Interviewer: The nanobody covers a largely helical surface of an archaeal muconolactone Delta-isomerase, along with nearby strand and loop residues.

The target sequence is: MKFLILWSFKKIALTPDLVRAVLDMRAYAKRLKDDGKLEVHYHIVGRHGGAWILNVESNEELENLIAGMPVYNYAEYEIYPLTEMR

The starting nanobody is: QVQLQESGGGLVQAGGSLRLSCAASEHNDNIRLNGWFRQAPGKEREFVAAILIRSGNTYYADSVKGRFTISRDNAKRTQYLQMSSLKPEDTAVYYCAAFEGPSDDVLYLYTDYWGQGTQVTVSS

Backbone model:
């Protein structure tokens, strides 16, 4: 099952905790890509945010991967289920 | 393309010290932030330390605060991680990283460079 995740940082102060979360997010993304769960990821031009395509087996897995993001409490998320066009 | 090479890993007794080095293969004016990460066996890769190249501001994981110091020699394009009061739980592969973007805004970095890693083993 594939999902497009659009996420952007809330308007918040840049604190050491946020910087650490952003850096942990880089390692998290690399792990998810290595595990085949993160298919592609892009920076959204002109925004503090990204576009991810997650490849998961269930909504429960999707929820766990989103909630596991180091930046989870600093960002807002839009979730779009995808199906392949052929 | 920038390539990163770690060195200085090895075996050390608990309470000991070790200095890791990471050299960049070429100059890139758009690298804004350097960092160190680590991965222990069976664990996720985790953030250790970072330094903003222009301001020199530093950031640390709570588990290493007061024991580890990140620094950078800009003329040599080399970053360092001085590790002190080492514990067995610091045993991991240590990766250096560099983050490229158009400014020092860490929320706007979009190109990541990673080293291949150096092993640090802390014996009890």

How do they meet?

Designer: The binder's framework and CDR loops lie along the target helix carrying Leu23 and Arg26, while CDR3 also reaches target Phe9, His43 and His48. Numbering is sequential along each chain, rather than by an antibody scheme. Every structure and binding outcome here is computed, not measured.

Interviewer: What does Tyr59Ser do? That CDR2 tyrosine rests against target Pro16 and Val19.

Designer: The variant is predicted to bind far worse than the start, with no reliable pose. Serine is probably too small to cover that nonpolar patch.

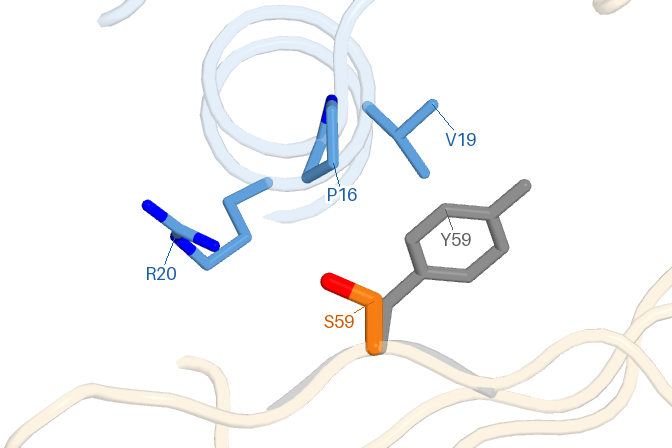
Tyr59Ser is overlaid on the earlier pose near target Pro16, Val19 and Arg20, with the old side chain gray, the new one orange and target residues blue. Here and below, any dashes link polar atoms that lie close in one sampled model; the discussion ignores those that don't recur across predictions.

Interviewer: And Leu33Ile, where CDR1 touches target Leu23?

Designer: It is a better predicted binder and becomes the running best. Isoleucine still meets Leu23. Elsewhere, binder Asp105 settles against target His48, and binder Lys65 is no longer close to the like charge of target Arg20. Either shift may help.

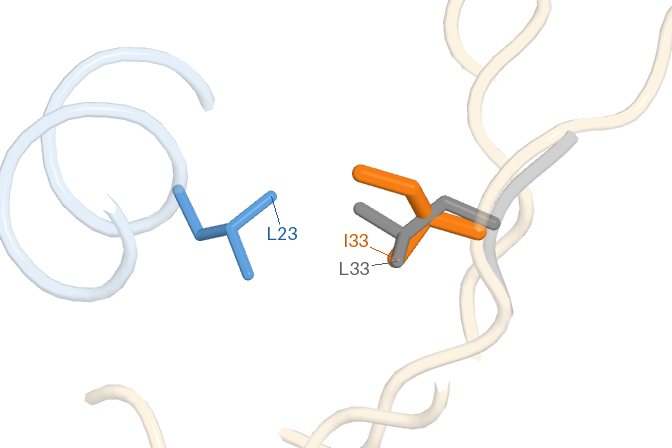
Leu33Ile is shown beside target Leu23.

Interviewer: Next is Asp105Glu + Leu107Thr + Asp112Glu, all in CDR3. Asp105 hydrogen-bonds to target His48, Leu107 contacts target Phe9, Leu18 and His48, and Asp112 forms a salt bridge with target Arg26.

Designer: This is predicted to bind far worse than the running best, and its placement is uncertain. Longer acids and a smaller, more polar residue at 107 could each spoil the fit.

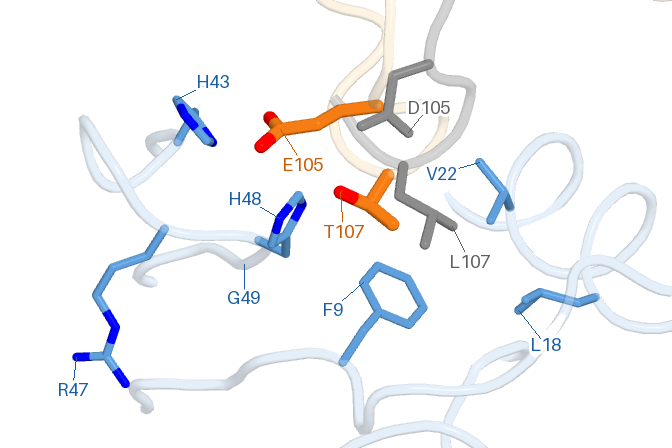
Leu107Thr and Asp105Glu appear near target Phe9, Leu18 and His48.

Interviewer: What about Tyr59Phe + Asp105Ala + Tyr110Leu? The old residues meet target Pro16 and Val19, His48, and His43, respectively.

Designer: The result is a far poorer predicted binder, without a trustworthy pose. Alanine cannot make Asp105's side-chain hydrogen bond, but this step cannot separate that loss from the other changes.

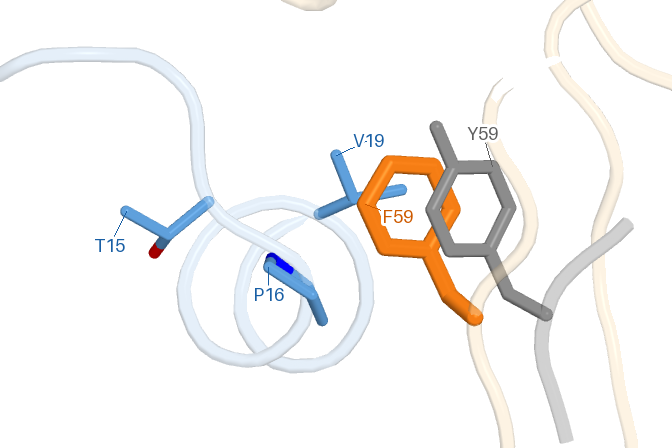
Tyr59Phe is drawn with target Thr15, Pro16 and Val19.

Interviewer: Take Tyr108Val. This CDR3 tyrosine touches target His43, Gly46, Arg47 and His48, and hydrogen-bonds to the Gly46 backbone.

Designer: It is predicted to bind worse. Valine keeps only the histidine contacts, and binder Glu44 loses its salt bridge to target Arg31. The short side chain may fill this site less well.

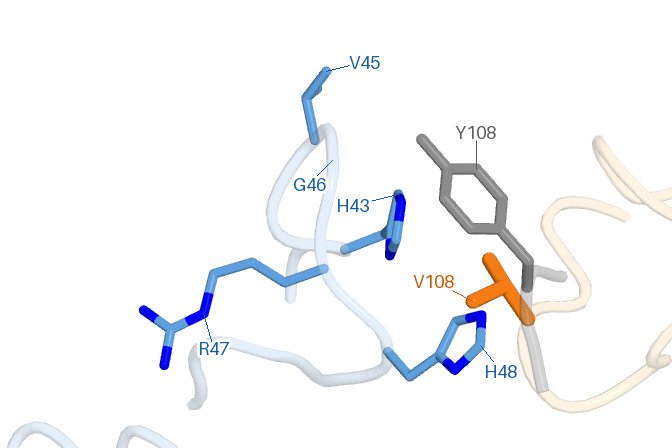
Tyr108Val is shown by target His43, Gly46, Arg47 and His48.

Interviewer: How does Phe99Leu fare? The CDR3 ring lies against target Leu23 and Arg26.

Designer: That gives a poorer predicted binder. Leucine reaches only Arg26, and although binder Ala50 now touches Leu23, the broad ring probably spans the pair more effectively.

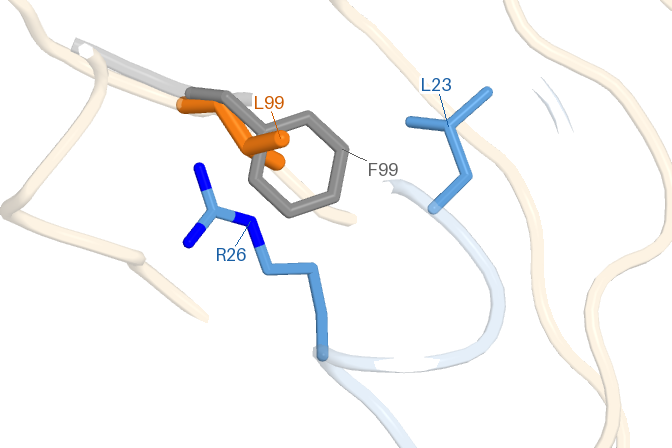
Phe99Leu appears with target Leu23 and Arg26.

Interviewer: Then Leu109Val, where the CDR3 backbone hydrogen-bonds to target Arg26?

Designer: This variant is predicted to bind far worse. Valine only grazes target Val22, Leu23 and Arg26, and the hydrogen bond disappears, as does one from binder Phe47 to target Asp24. Branching close to the backbone may disturb the loop's shape.

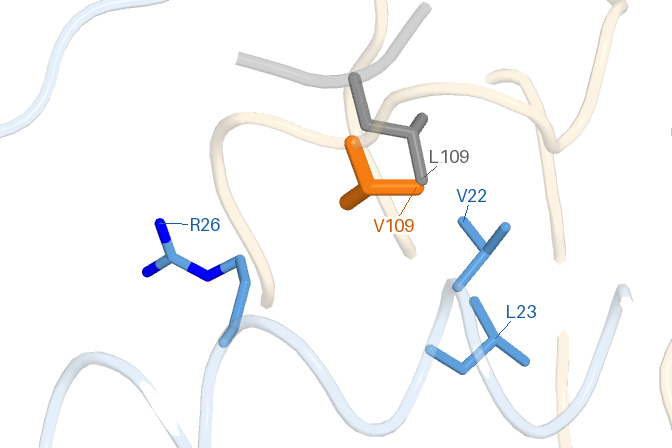
Leu109Val is drawn near target Val22, Leu23 and Arg26.

Interviewer: Asp112Gly changes the binder's salt-bridge partner for target Arg26. What follows?

Designer: A far poorer predicted binder. Glycine makes no lasting target contact, so the lost charge pair is a likely cause, perhaps along with added loop flexibility.

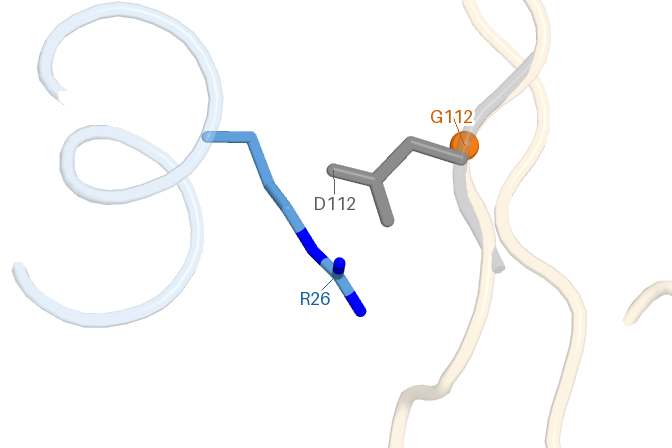
Asp112Gly is shown opposite target Arg26.

Interviewer: What about Tyr108Phe, removing the hydroxyl from the ring that meets target His43 and Gly46 through His48?

Designer: It is predicted to bind worse. Phenylalanine touches only His43, the Gly46 hydrogen bond is gone, and binder Tyr110 loses its own His43 contact. A ring may sit less well here without that polar anchor.

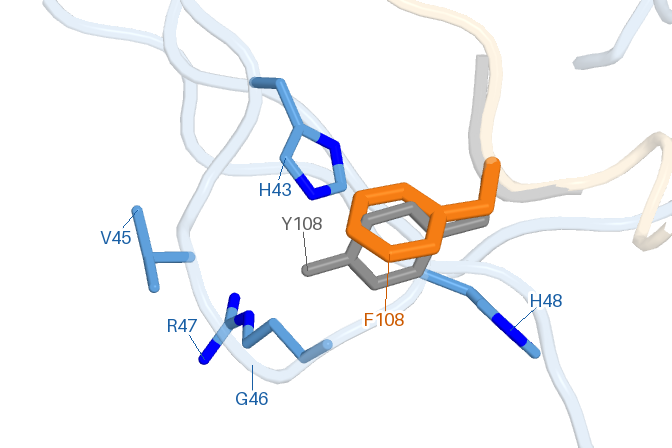
Tyr108Phe appears beside target His43, Gly46, Arg47 and His48.

Interviewer: And Asp105Glu alone, at the hydrogen bond to target His48?

Designer: It makes a far poorer predicted binder. Glutamate touches His48 without the hydrogen bond, and binder Phe37 loses contact with target Leu23 and Ala27. The charge is unchanged, so the extra length probably upsets the geometry.

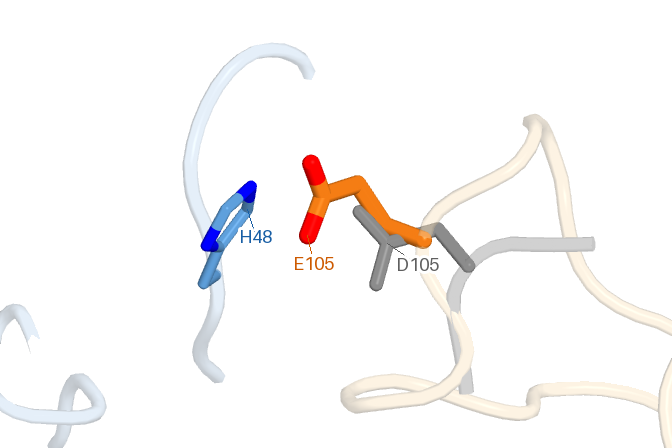
Asp105Glu is drawn with target His48.

Interviewer: Leu109Asp puts an acid where the binder's backbone bonds to target Arg26. How does that go?

Designer: The design is predicted to bind far worse and finds no convincing pose. Despite the nearby arginine, a charge may be costly beside nonpolar target Val22, or may reshape the loop.

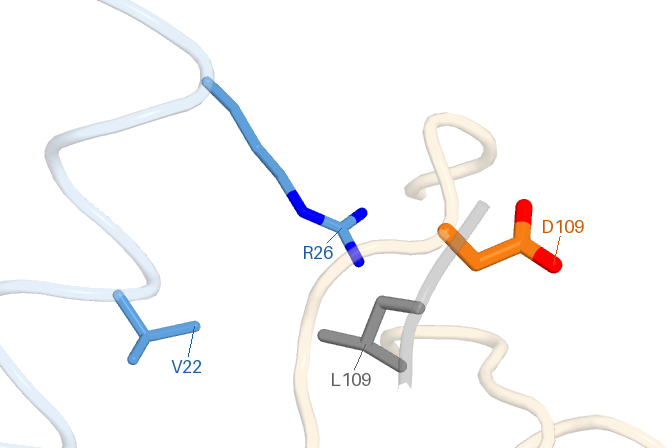
Leu109Asp is shown near target Val22 and Arg26.

Interviewer: Consider Val106Phe + Tyr108Asn + Asp112Glu. Binder Val106 touches target Leu14, Tyr108 meets His43 and the His48 loop, and Asp112 pairs with Arg26.

Designer: Together they give a far poorer predicted binder with no dependable placement. Added bulk at 106, reduced coverage at 108 or the longer acid could be responsible.

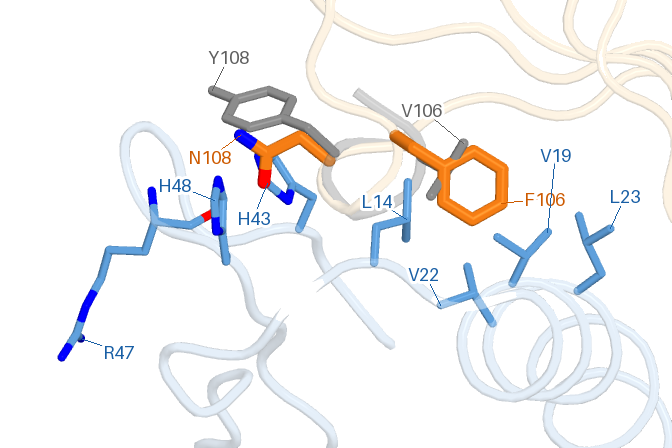
Tyr108Asn and Val106Phe appear among target Leu14, Val19, His43 and His48.

Interviewer: What of Ile33Leu + Arg54Lys + Leu107Pro? Ile33 touches target Leu23, Arg54 in CDR2 has no persistent contact, and Leu107 meets target Phe9, Leu18 and His48.

Designer: This is predicted to bind far worse, and the pose moves. Leu33 retains Leu23 and Lys54 stays free, while Pro107 touches target Leu14 instead of the former partners. Binder Glu44 also loses target Arg31. Proline may distort CDR3, though its effect is not isolated.

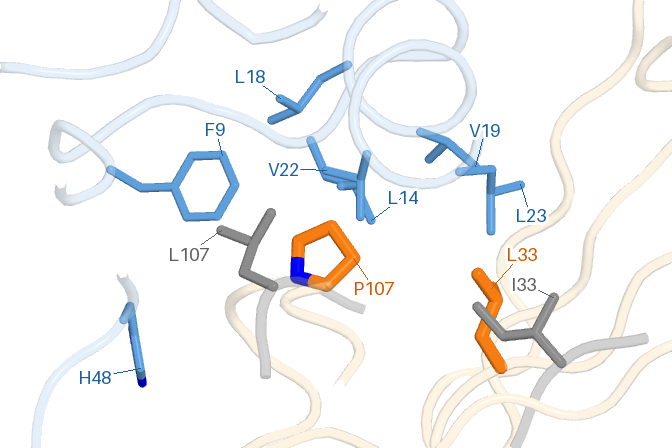
Leu107Pro and Ile33Leu are drawn with target Phe9, Leu14, Leu18, Leu23 and His48.

Interviewer: Now Val106Leu + Leu107Met + Leu109Asp, changing the contacts with target Leu14, the Phe9 patch and Arg26, respectively?

Designer: It is a far poorer predicted binder, and the pose is unresolved. Leu109Asp has that effect alone, so we learn little about the other substitutions.

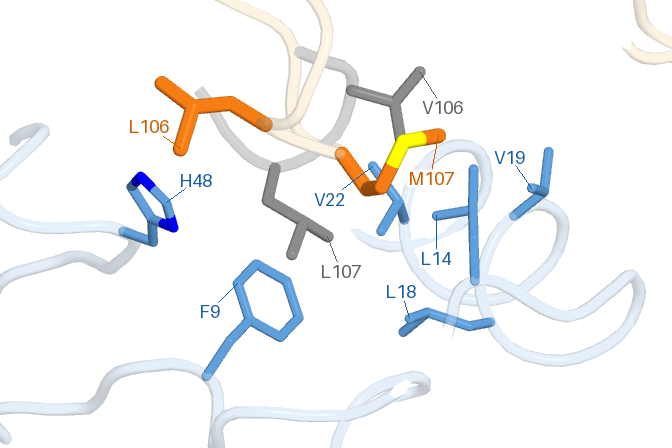
Leu107Met and Val106Leu are shown near target Phe9, Leu14, Leu18 and His48.

Interviewer: And Ile33Tyr + Val106Tyr + Leu107Gln? Those aliphatic residues meet target Leu23, Leu14 and the Phe9 patch, respectively.

Designer: The combination is predicted to bind far worse, with no credible docking. The tyrosines may crowd the interface, or glutamine may be too polar for its surroundings.

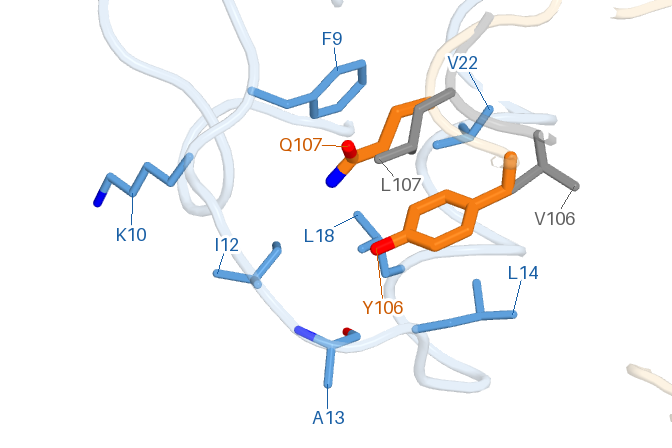
Leu107Gln and Val106Tyr appear by target Phe9, Leu14 and Leu18.

Interviewer: What happens with Ile33Val + Tyr108Leu + Tyr110Leu? Ile33 touches target Leu23, both tyrosines touch target His43, and Tyr108 also bonds to target Gly46.

Designer: This is predicted to bind better and becomes the running best. Val33 keeps Leu23, and both leucines meet His43. Yet the Gly46 hydrogen bond goes, binder Leu107 loses target Leu18, and binder Lys65 is again near target Arg20, so the contacts do not explain the gain. Paired leucines may fit well around His43, but no single substitution can take the credit.

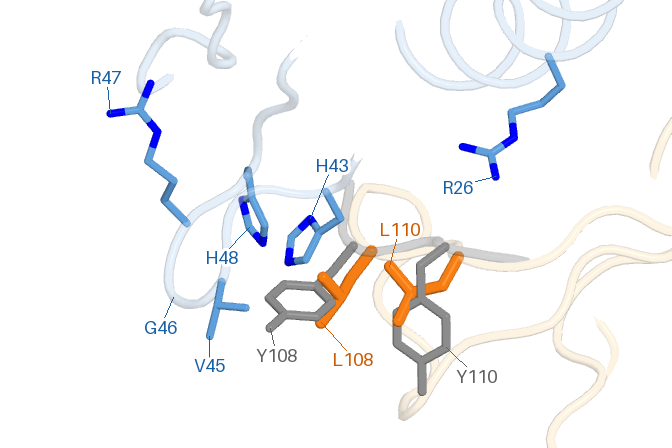
Tyr108Leu and Tyr110Leu are drawn near target Arg26, His43 and His48.

Interviewer: Which design is best overall?

Designer: That one, carrying Leu33Val + Tyr108Leu + Tyr110Leu relative to the start. It is a far better predicted binder than the starting nanobody, with a confidently modelled interface.

Its sequence is: QVQLQESGGGLVQAGGSLRLSCAASEHNDNIRVNGWFRQAPGKEREFVAAILIRSGNTYYADSVKGRFTISRDNAKRTQYLQMSSLKPEDTAVYYCAAFEGPSDDVLLLLTDYWGQGTQVTVSS

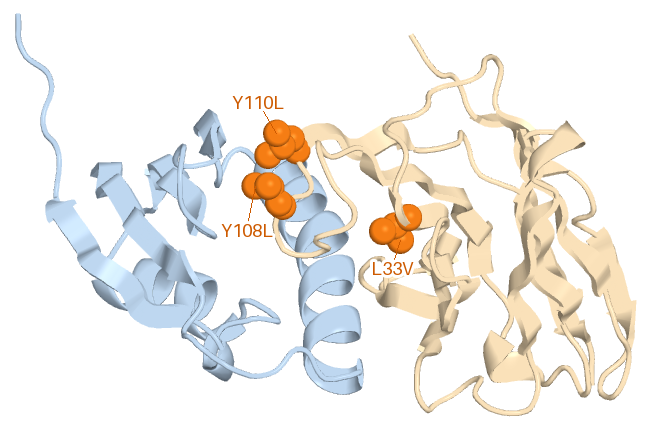
The final complex shows the target in pale blue, the binder in pale orange and side chains that differ from the start as orange spheres.

Interviewer: What does this target want from a binder?

Designer: The predictions favor nonpolar cover for target Leu23, from a compact, beta-branched residue at binder position 33 and the ring of Phe99. Framework Phe37, Phe47 and Trp114 also line that helix, and Glu44 pairs with target Arg31, though these are never varied. Tyr59 is favored over target Pro16 and Val19.

In CDR3, they favor aspartate at 105 for target His48, aspartate at 112 for target Arg26, and leucine at 109, whose backbone also bonds to Arg26. Val106 and Leu107 cover target Leu14 and Phe9, although their replacements appear only in combinations. Leucines at 108 and 110 suit target His43 when accompanied by Val33, so the Gly46 hydrogen bond is dispensable in that setting.

The predictions argue against shrinking 59, 99 or 112, lengthening the acid at 105, placing valine or aspartate at 109, and changing Tyr108 alone to valine or phenylalanine.